User: The target is a GNAT family acetyltransferase from Anaerococcus: MRKAGIKDIKKIEKIIDKAKKSLKKDGIDQWQIESMNEKFLLGQIETGKAYVFGNEEEILAYCFLSDEKEEAYKVWEGDFEGKNPLTIHTFAVDTAATQRGIATKFFIAIIRHAEKNSFDALRIDTHEDNFKMRGLINKLGFRKIGQIFIDEEGVKKPRICYERLL

The starting minibinder is: SEEEKKKMREEIIAILKEAIEKMKGEDTEDAKLAKMALRLAKSGKGSESFLKELREDAEKIRDRVNQ

Model: Every structure and binding outcome discussed here is computed rather than measured.

User: What does L33M do to the binder?

Model: Predicted binding is weaker. Neither the start nor this helix 2 variant has a reliable placement on the target, so contacts cannot explain why.

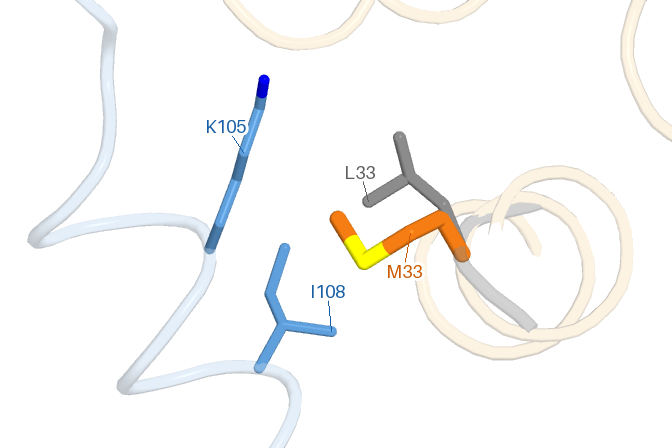
L33M near target Lys105 and Ile108, with the old binder overlaid on the new pose (old side chain gray, new orange, target residues blue). Throughout, dashed lines are the polar contacts of just the one model drawn; the text follows the consensus of the predictions, so the two can differ.

User: What about L40Q, G46L and E53F together?

Model: The variant is predicted to bind worse than the start. These edits span helix 2, a loop and helix 3, and the binding position remains uncertain.

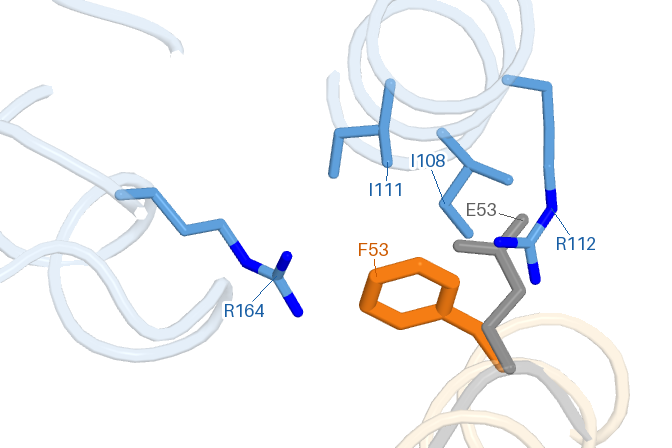
E53F near target Ile108, Ile111, Arg112 and Arg164, with the old binder overlaid on the new pose.

User: And S47L, F50R and L54F?

Model: Predicted binding is weaker than for the start. Altering the loop and helix 3 this way yields no trustworthy arrangement to interpret.

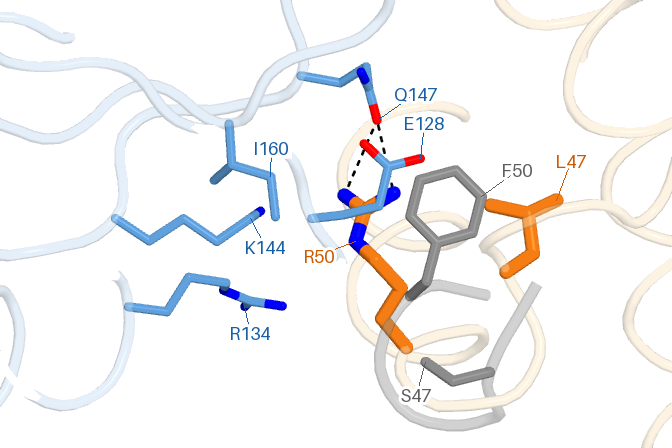
F50R and S47L near target Glu128, Arg134, Lys144, Gln147 and Ile160, with the old binder overlaid on the new pose.

User: How does F50L fare alone?

Model: It is predicted to bind worse. Leucine keeps the position hydrophobic without the aromatic ring, but placement is still too uncertain to supply a reason.

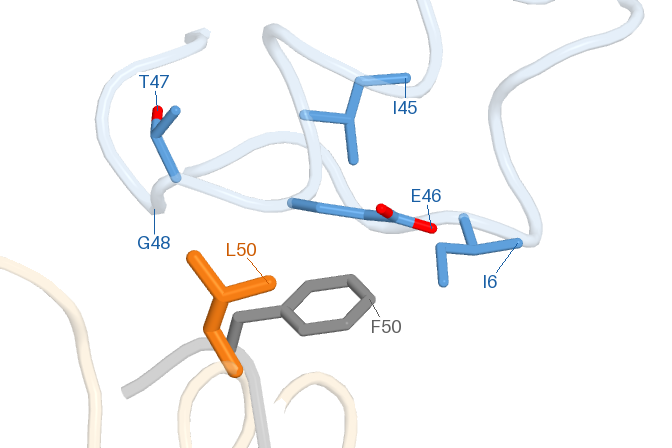
F50L beside target Ile6, Ile45, Glu46, Thr47 and Gly48.

User: What happens with S49W?

Model: The modelled interface improves, making this the running best. The binder now has a defined position, with Trp49 in helix 3 resting against target loop residues Lys3 and Gly48. Its broad ring probably covers surface that a small serine cannot.

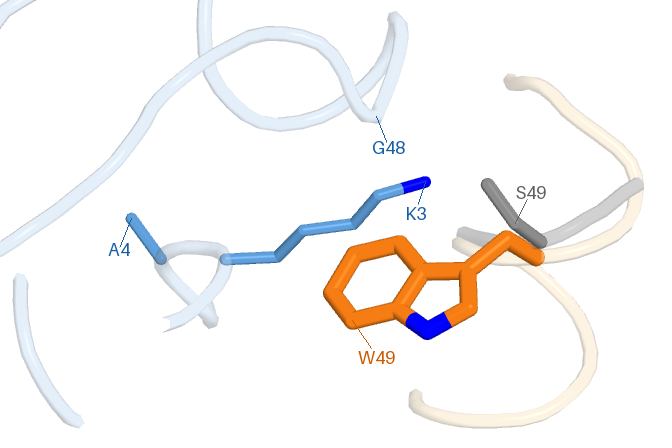
S49W beside target Lys3, Ala4 and Gly48.

User: What if M36R, S43G and E53D are added?

Model: Predicted binding is much stronger, and all three carry forward. Binder Arg36 keeps methionine's packing on target Ile9 and Leu42 and adds a salt bridge to Glu38, despite the like charge of nearby Lys10. Arginine's long stem and charged tip suit such a mixed patch.

Binder Asp53 forms a salt bridge with target Lys7, where glutamate had no stable contact, while Gly43 gives up serine's faint touch on target Glu46. The new charge pairs plausibly help, though no edit is isolated.

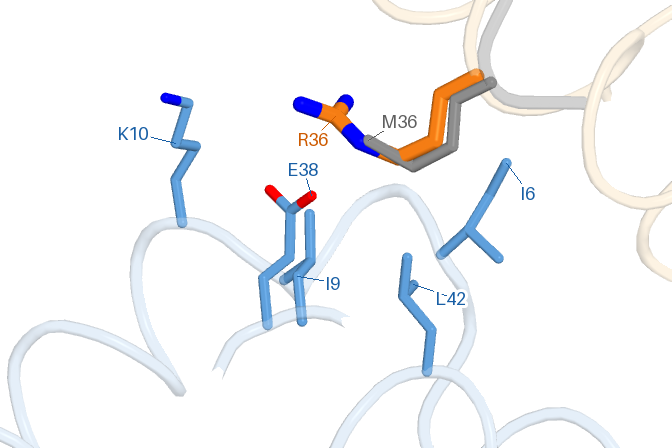
M36R among target Ile6, Ile9, Lys10, Glu38 and Leu42.

User: What does L33M do in this background?

Model: Predicted binding is essentially unchanged, so the running best keeps leucine. Both hydrophobic side chains lie against target Ile6, and methionine's extra reach to Lys7 brings no evident benefit.

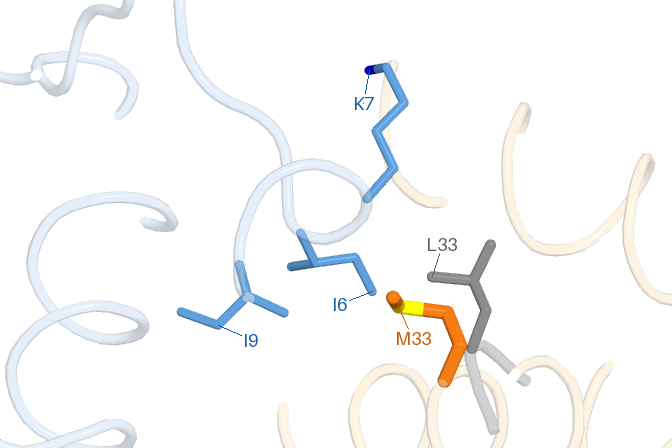
L33M beside target Ile6, Lys7 and Ile9.

User: How about L33V, R36H and D57N?

Model: The modelled interface deteriorates. Binder Val33 and Asn57 both pack on target Ile6, but His36 trades the Glu38 salt bridge for a hydrogen bond and no longer reaches Ile9. Binder Leu40 leaves target Glu46, and Asp53 shifts from target Lys7 to Gly5 and the Ile6 backbone. Losing arginine's length and charge may contribute.

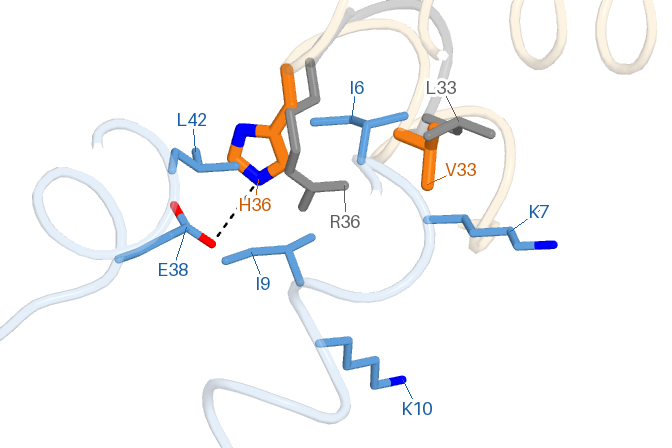
R36H and L33V near target Ile6, Lys7, Ile9, Lys10, Glu38 and Leu42.

User: And W49Q, F50L and D53S?

Model: This variant is predicted to bind far worse, with no dependable placement. In the running best, Trp49 covers target Lys3, Ala4 and Gly48, Phe50 contacts target Ile6, Ile45 and Glu46, and Asp53 pairs with target Lys7. Removing both rings and the charge probably strips helix 3 of its grip.

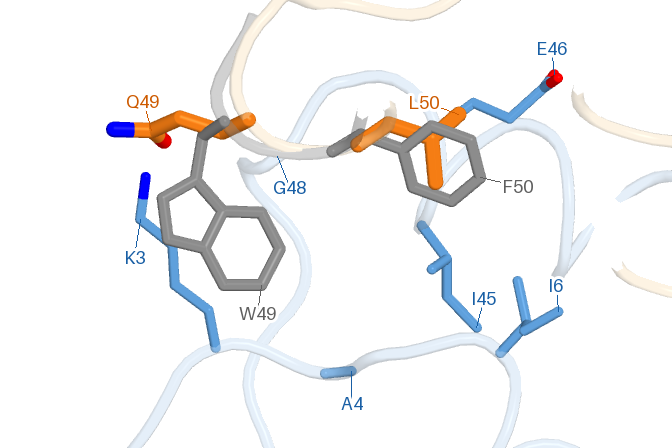
F50L and W49Q overlaid on the earlier pose, near target Lys3, Ala4, Ile6, Ile45, Glu46 and Gly48.

User: What does S47Q do?

Model: Predicted binding is much weaker, and the placement becomes uncertain. Ser47, in the binder's loop, forms a backbone-to-backbone hydrogen bond with target Glu46, and both packs against Thr47 and hydrogen-bonds to its backbone. Glutamine is probably too long for so close an approach.

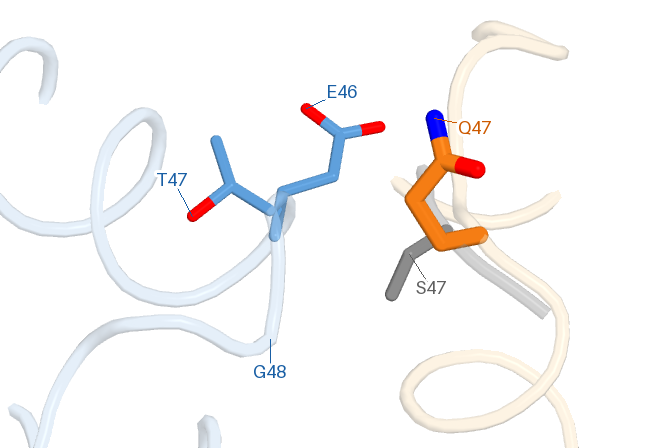
S47Q beside target Glu46, Thr47 and Gly48.

User: What about M8L?

Model: It is predicted to bind worse. Neither residue at this helix 1 position keeps contact with the target, so the contacts leave the result unexplained.

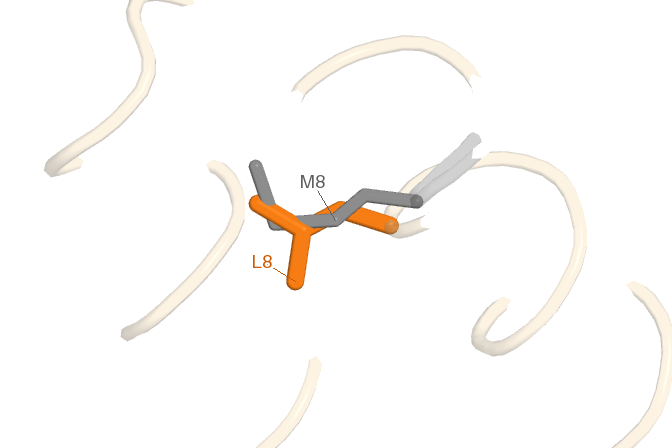
M8L, with no target residue close enough to draw.

User: How do L40R, K45H and L54W fare?

Model: The modelled interface deteriorates sharply and loses its defined arrangement. Binder Leu40 packs on target Glu46 in the running best, Lys45 grazes the same residue, and Leu54 meets target Ile6. Larger replacements for the leucines may crowd the interface, but the effects cannot be separated.

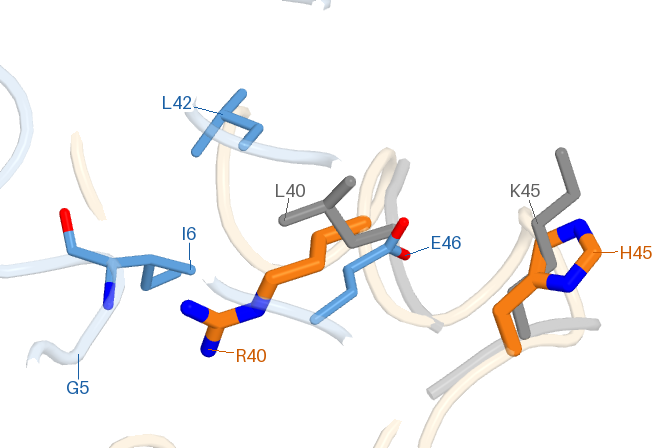
L40R and K45H overlaid on the earlier pose, near target Gly5, Ile6, Leu42 and Glu46.

User: What happens with A14P, L33M and D57E?

Model: Predicted binding is stronger, and this becomes the running best. Binder Met33 keeps leucine's contact with target Ile6, and the longer Glu57 packs on Ile6 where aspartate only brushed it and Lys7. Pro14 in helix 1, like the alanine it replaces, has no lasting target contact.

Binder Arg36 also gains target Ile6, while Trp49 and Asp53 settle against target Gly5. Their contacts with target Gly48 and Lys7, respectively, disappear, as does binder Leu40's with target Glu46. Fuller packing around Ile6 may explain the gain. L33M alone was neutral, which suggests the other edits or the combination matter.

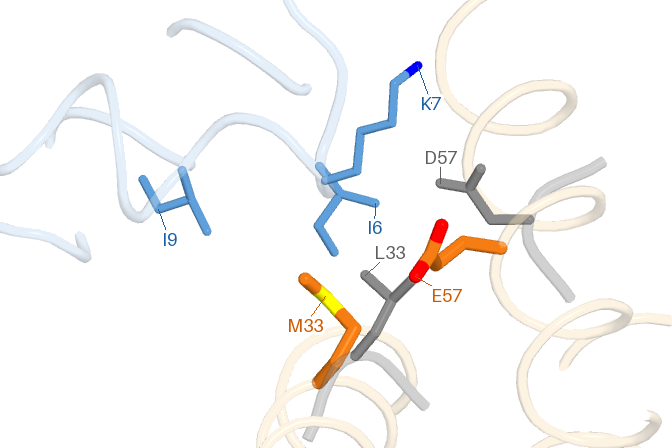
L33M and D57E beside target Ile6, Lys7 and Ile9.

User: And M33K, R36I and F50D?

Model: The variant is predicted to bind much worse, and no reliable pose remains. It puts charges where binder Met33 meets target Ile6 and binder Phe50 meets target Ile45 and Glu46, whose acid could repel aspartate. Binder Ile36 also cannot form the salt bridge to target Glu38. Any of these could contribute.

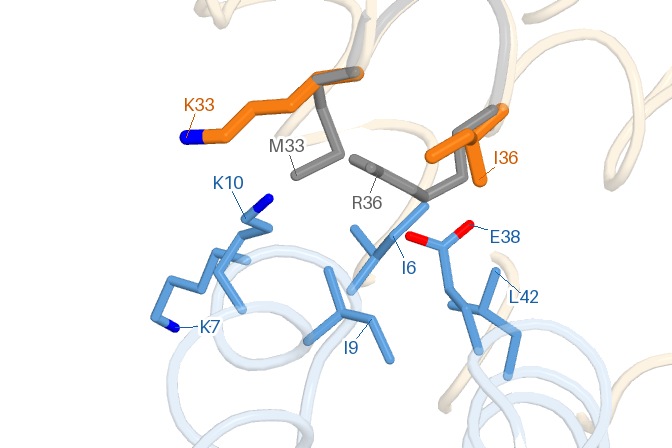
R36I and M33K overlaid on the earlier pose, near target Ile6, Lys7, Ile9, Lys10, Glu38 and Leu42.

User: What does E57Y do?

Model: Predicted binding is weaker. Tyrosine still contacts target Ile6, but binder Arg36 loses its packing on target Ile6, Ile9 and Leu42, lying against Glu38 instead. Binder Met33 gains target Ile9 and binder Leu40 regains target Glu46, apparently without compensating. The bulky ring may shift how helix 2 sits.

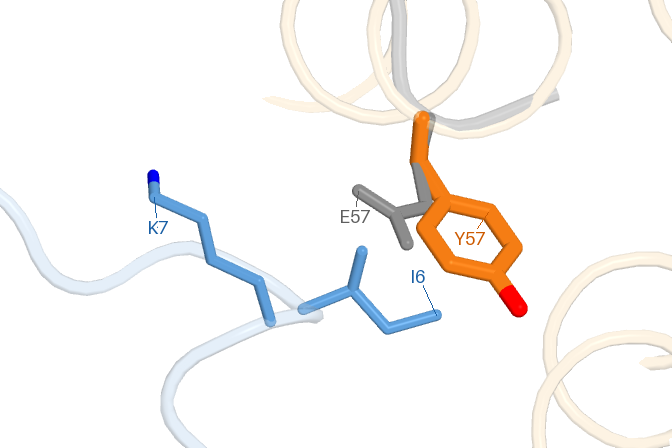
E57Y beside target Ile6 and Lys7.

User: What about A37W?

Model: The modelled interface deteriorates greatly. Binder Trp37 packs on target Ile6, which alanine only skimmed, but binder Met33 loses Ile6 and Arg36 loses both target Ile6 and Ile9. The ring seems to gain its contact by displacing its neighbours.

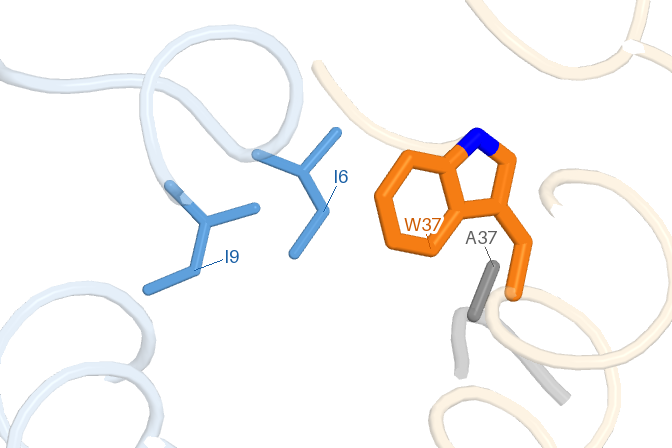
A37W beside target Ile6 and Ile9.

User: How about R36M, D53Q and L54A?

Model: Predicted binding is far weaker, with no credible placement. Binder Met36 lacks the charge for target Glu38, Gln53 replaces an aspartate that hydrogen-bonds to the target's Ile6 backbone, and Ala54 is probably too short to reach Ile6 as leucine does. Their individual shares are unknown.

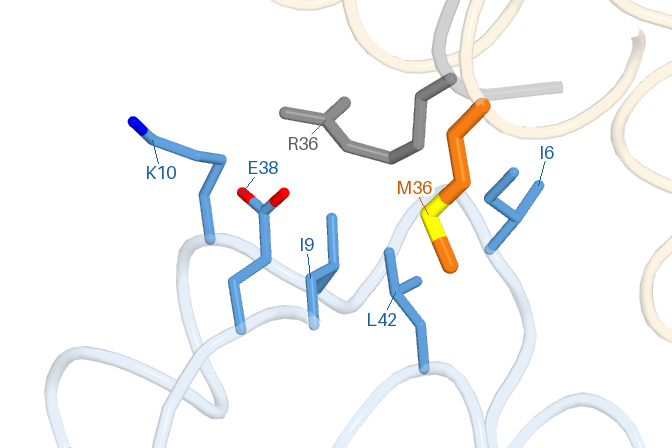
R36M overlaid on the earlier pose, near target Ile6, Ile9, Lys10, Glu38 and Leu42.

User: And V65A?

Model: It is predicted to bind about as well, and the running best stays. Neither side chain, near the end of helix 3, makes steady contact with the target.

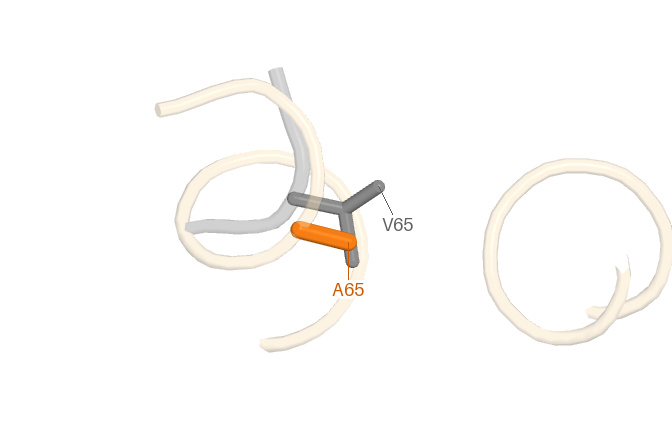
V65A, with no target residue close enough to draw.

User: What does F50I do?

Model: The variant is predicted to bind far worse. Binder Ile50 still meets target Ile45 and Glu46, but binder Ser47 loses its packing and hydrogen bond with target Thr47, and binder Arg36 leaves target Ile6. Leucine also fared worse here, so the aromatic ring may help seat the surrounding contacts.

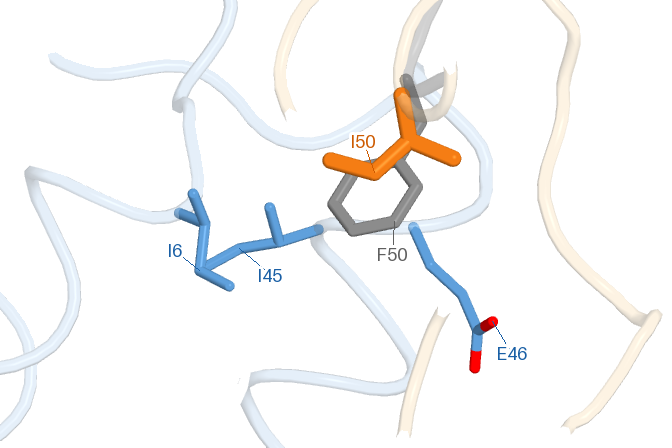
F50I beside target Ile6, Ile45 and Glu46.

User: Which design is best overall?

Model: The one carrying A14P, L33M, M36R, S43G, S49W, E53D and D57E. It is predicted to bind far better than the start, through a confidently modelled interface.

Its sequence is: SEEEKKKMREEIIPILKEAIEKMKGEDTEDAKMAKRALRLAKGGKGSEWFLKDLREEAEKIRDRVNQ

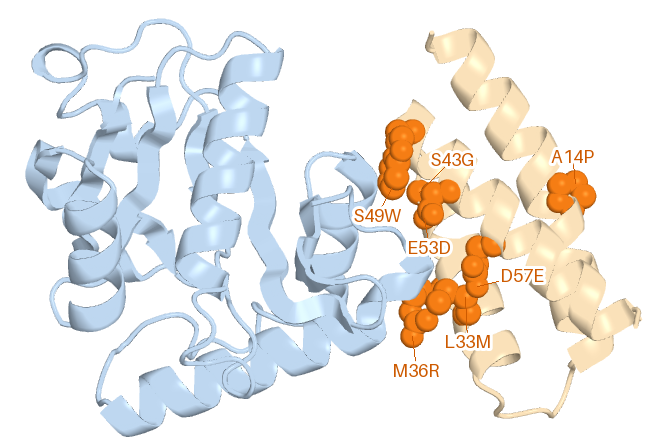
The final complex, with the target pale blue, the binder pale orange and side chains that differ from the start as orange spheres.

User: What does this target want from a binder?

Model: The predictions favor surrounding target Ile6 with moderately sized side chains: methionine or leucine at binder position 33, leucine at 54 and glutamate at 57, with Asp53 hydrogen-bonding to the Ile6 backbone. Binder position 36 suits arginine, which packs on target Ile6, Ile9 and Leu42 while pairing with Glu38. Binder Leu40 adds hydrophobic contact with target Leu42.

They also favor aromatic rings in helix 3, with binder Trp49 over target Lys3, Ala4 and Gly5, and binder Phe50 against target Ile45 and Glu46. A small serine at binder position 47 suits the backbone of target Glu46 and Thr47.

They disfavor large rings at binder positions 37 and 57, a longer side chain at 47 and aliphatic replacements for Phe50. Less certainly, because those edits came in groups, they disfavor charge at 33, 40 or 50 and losing the arginine at 36.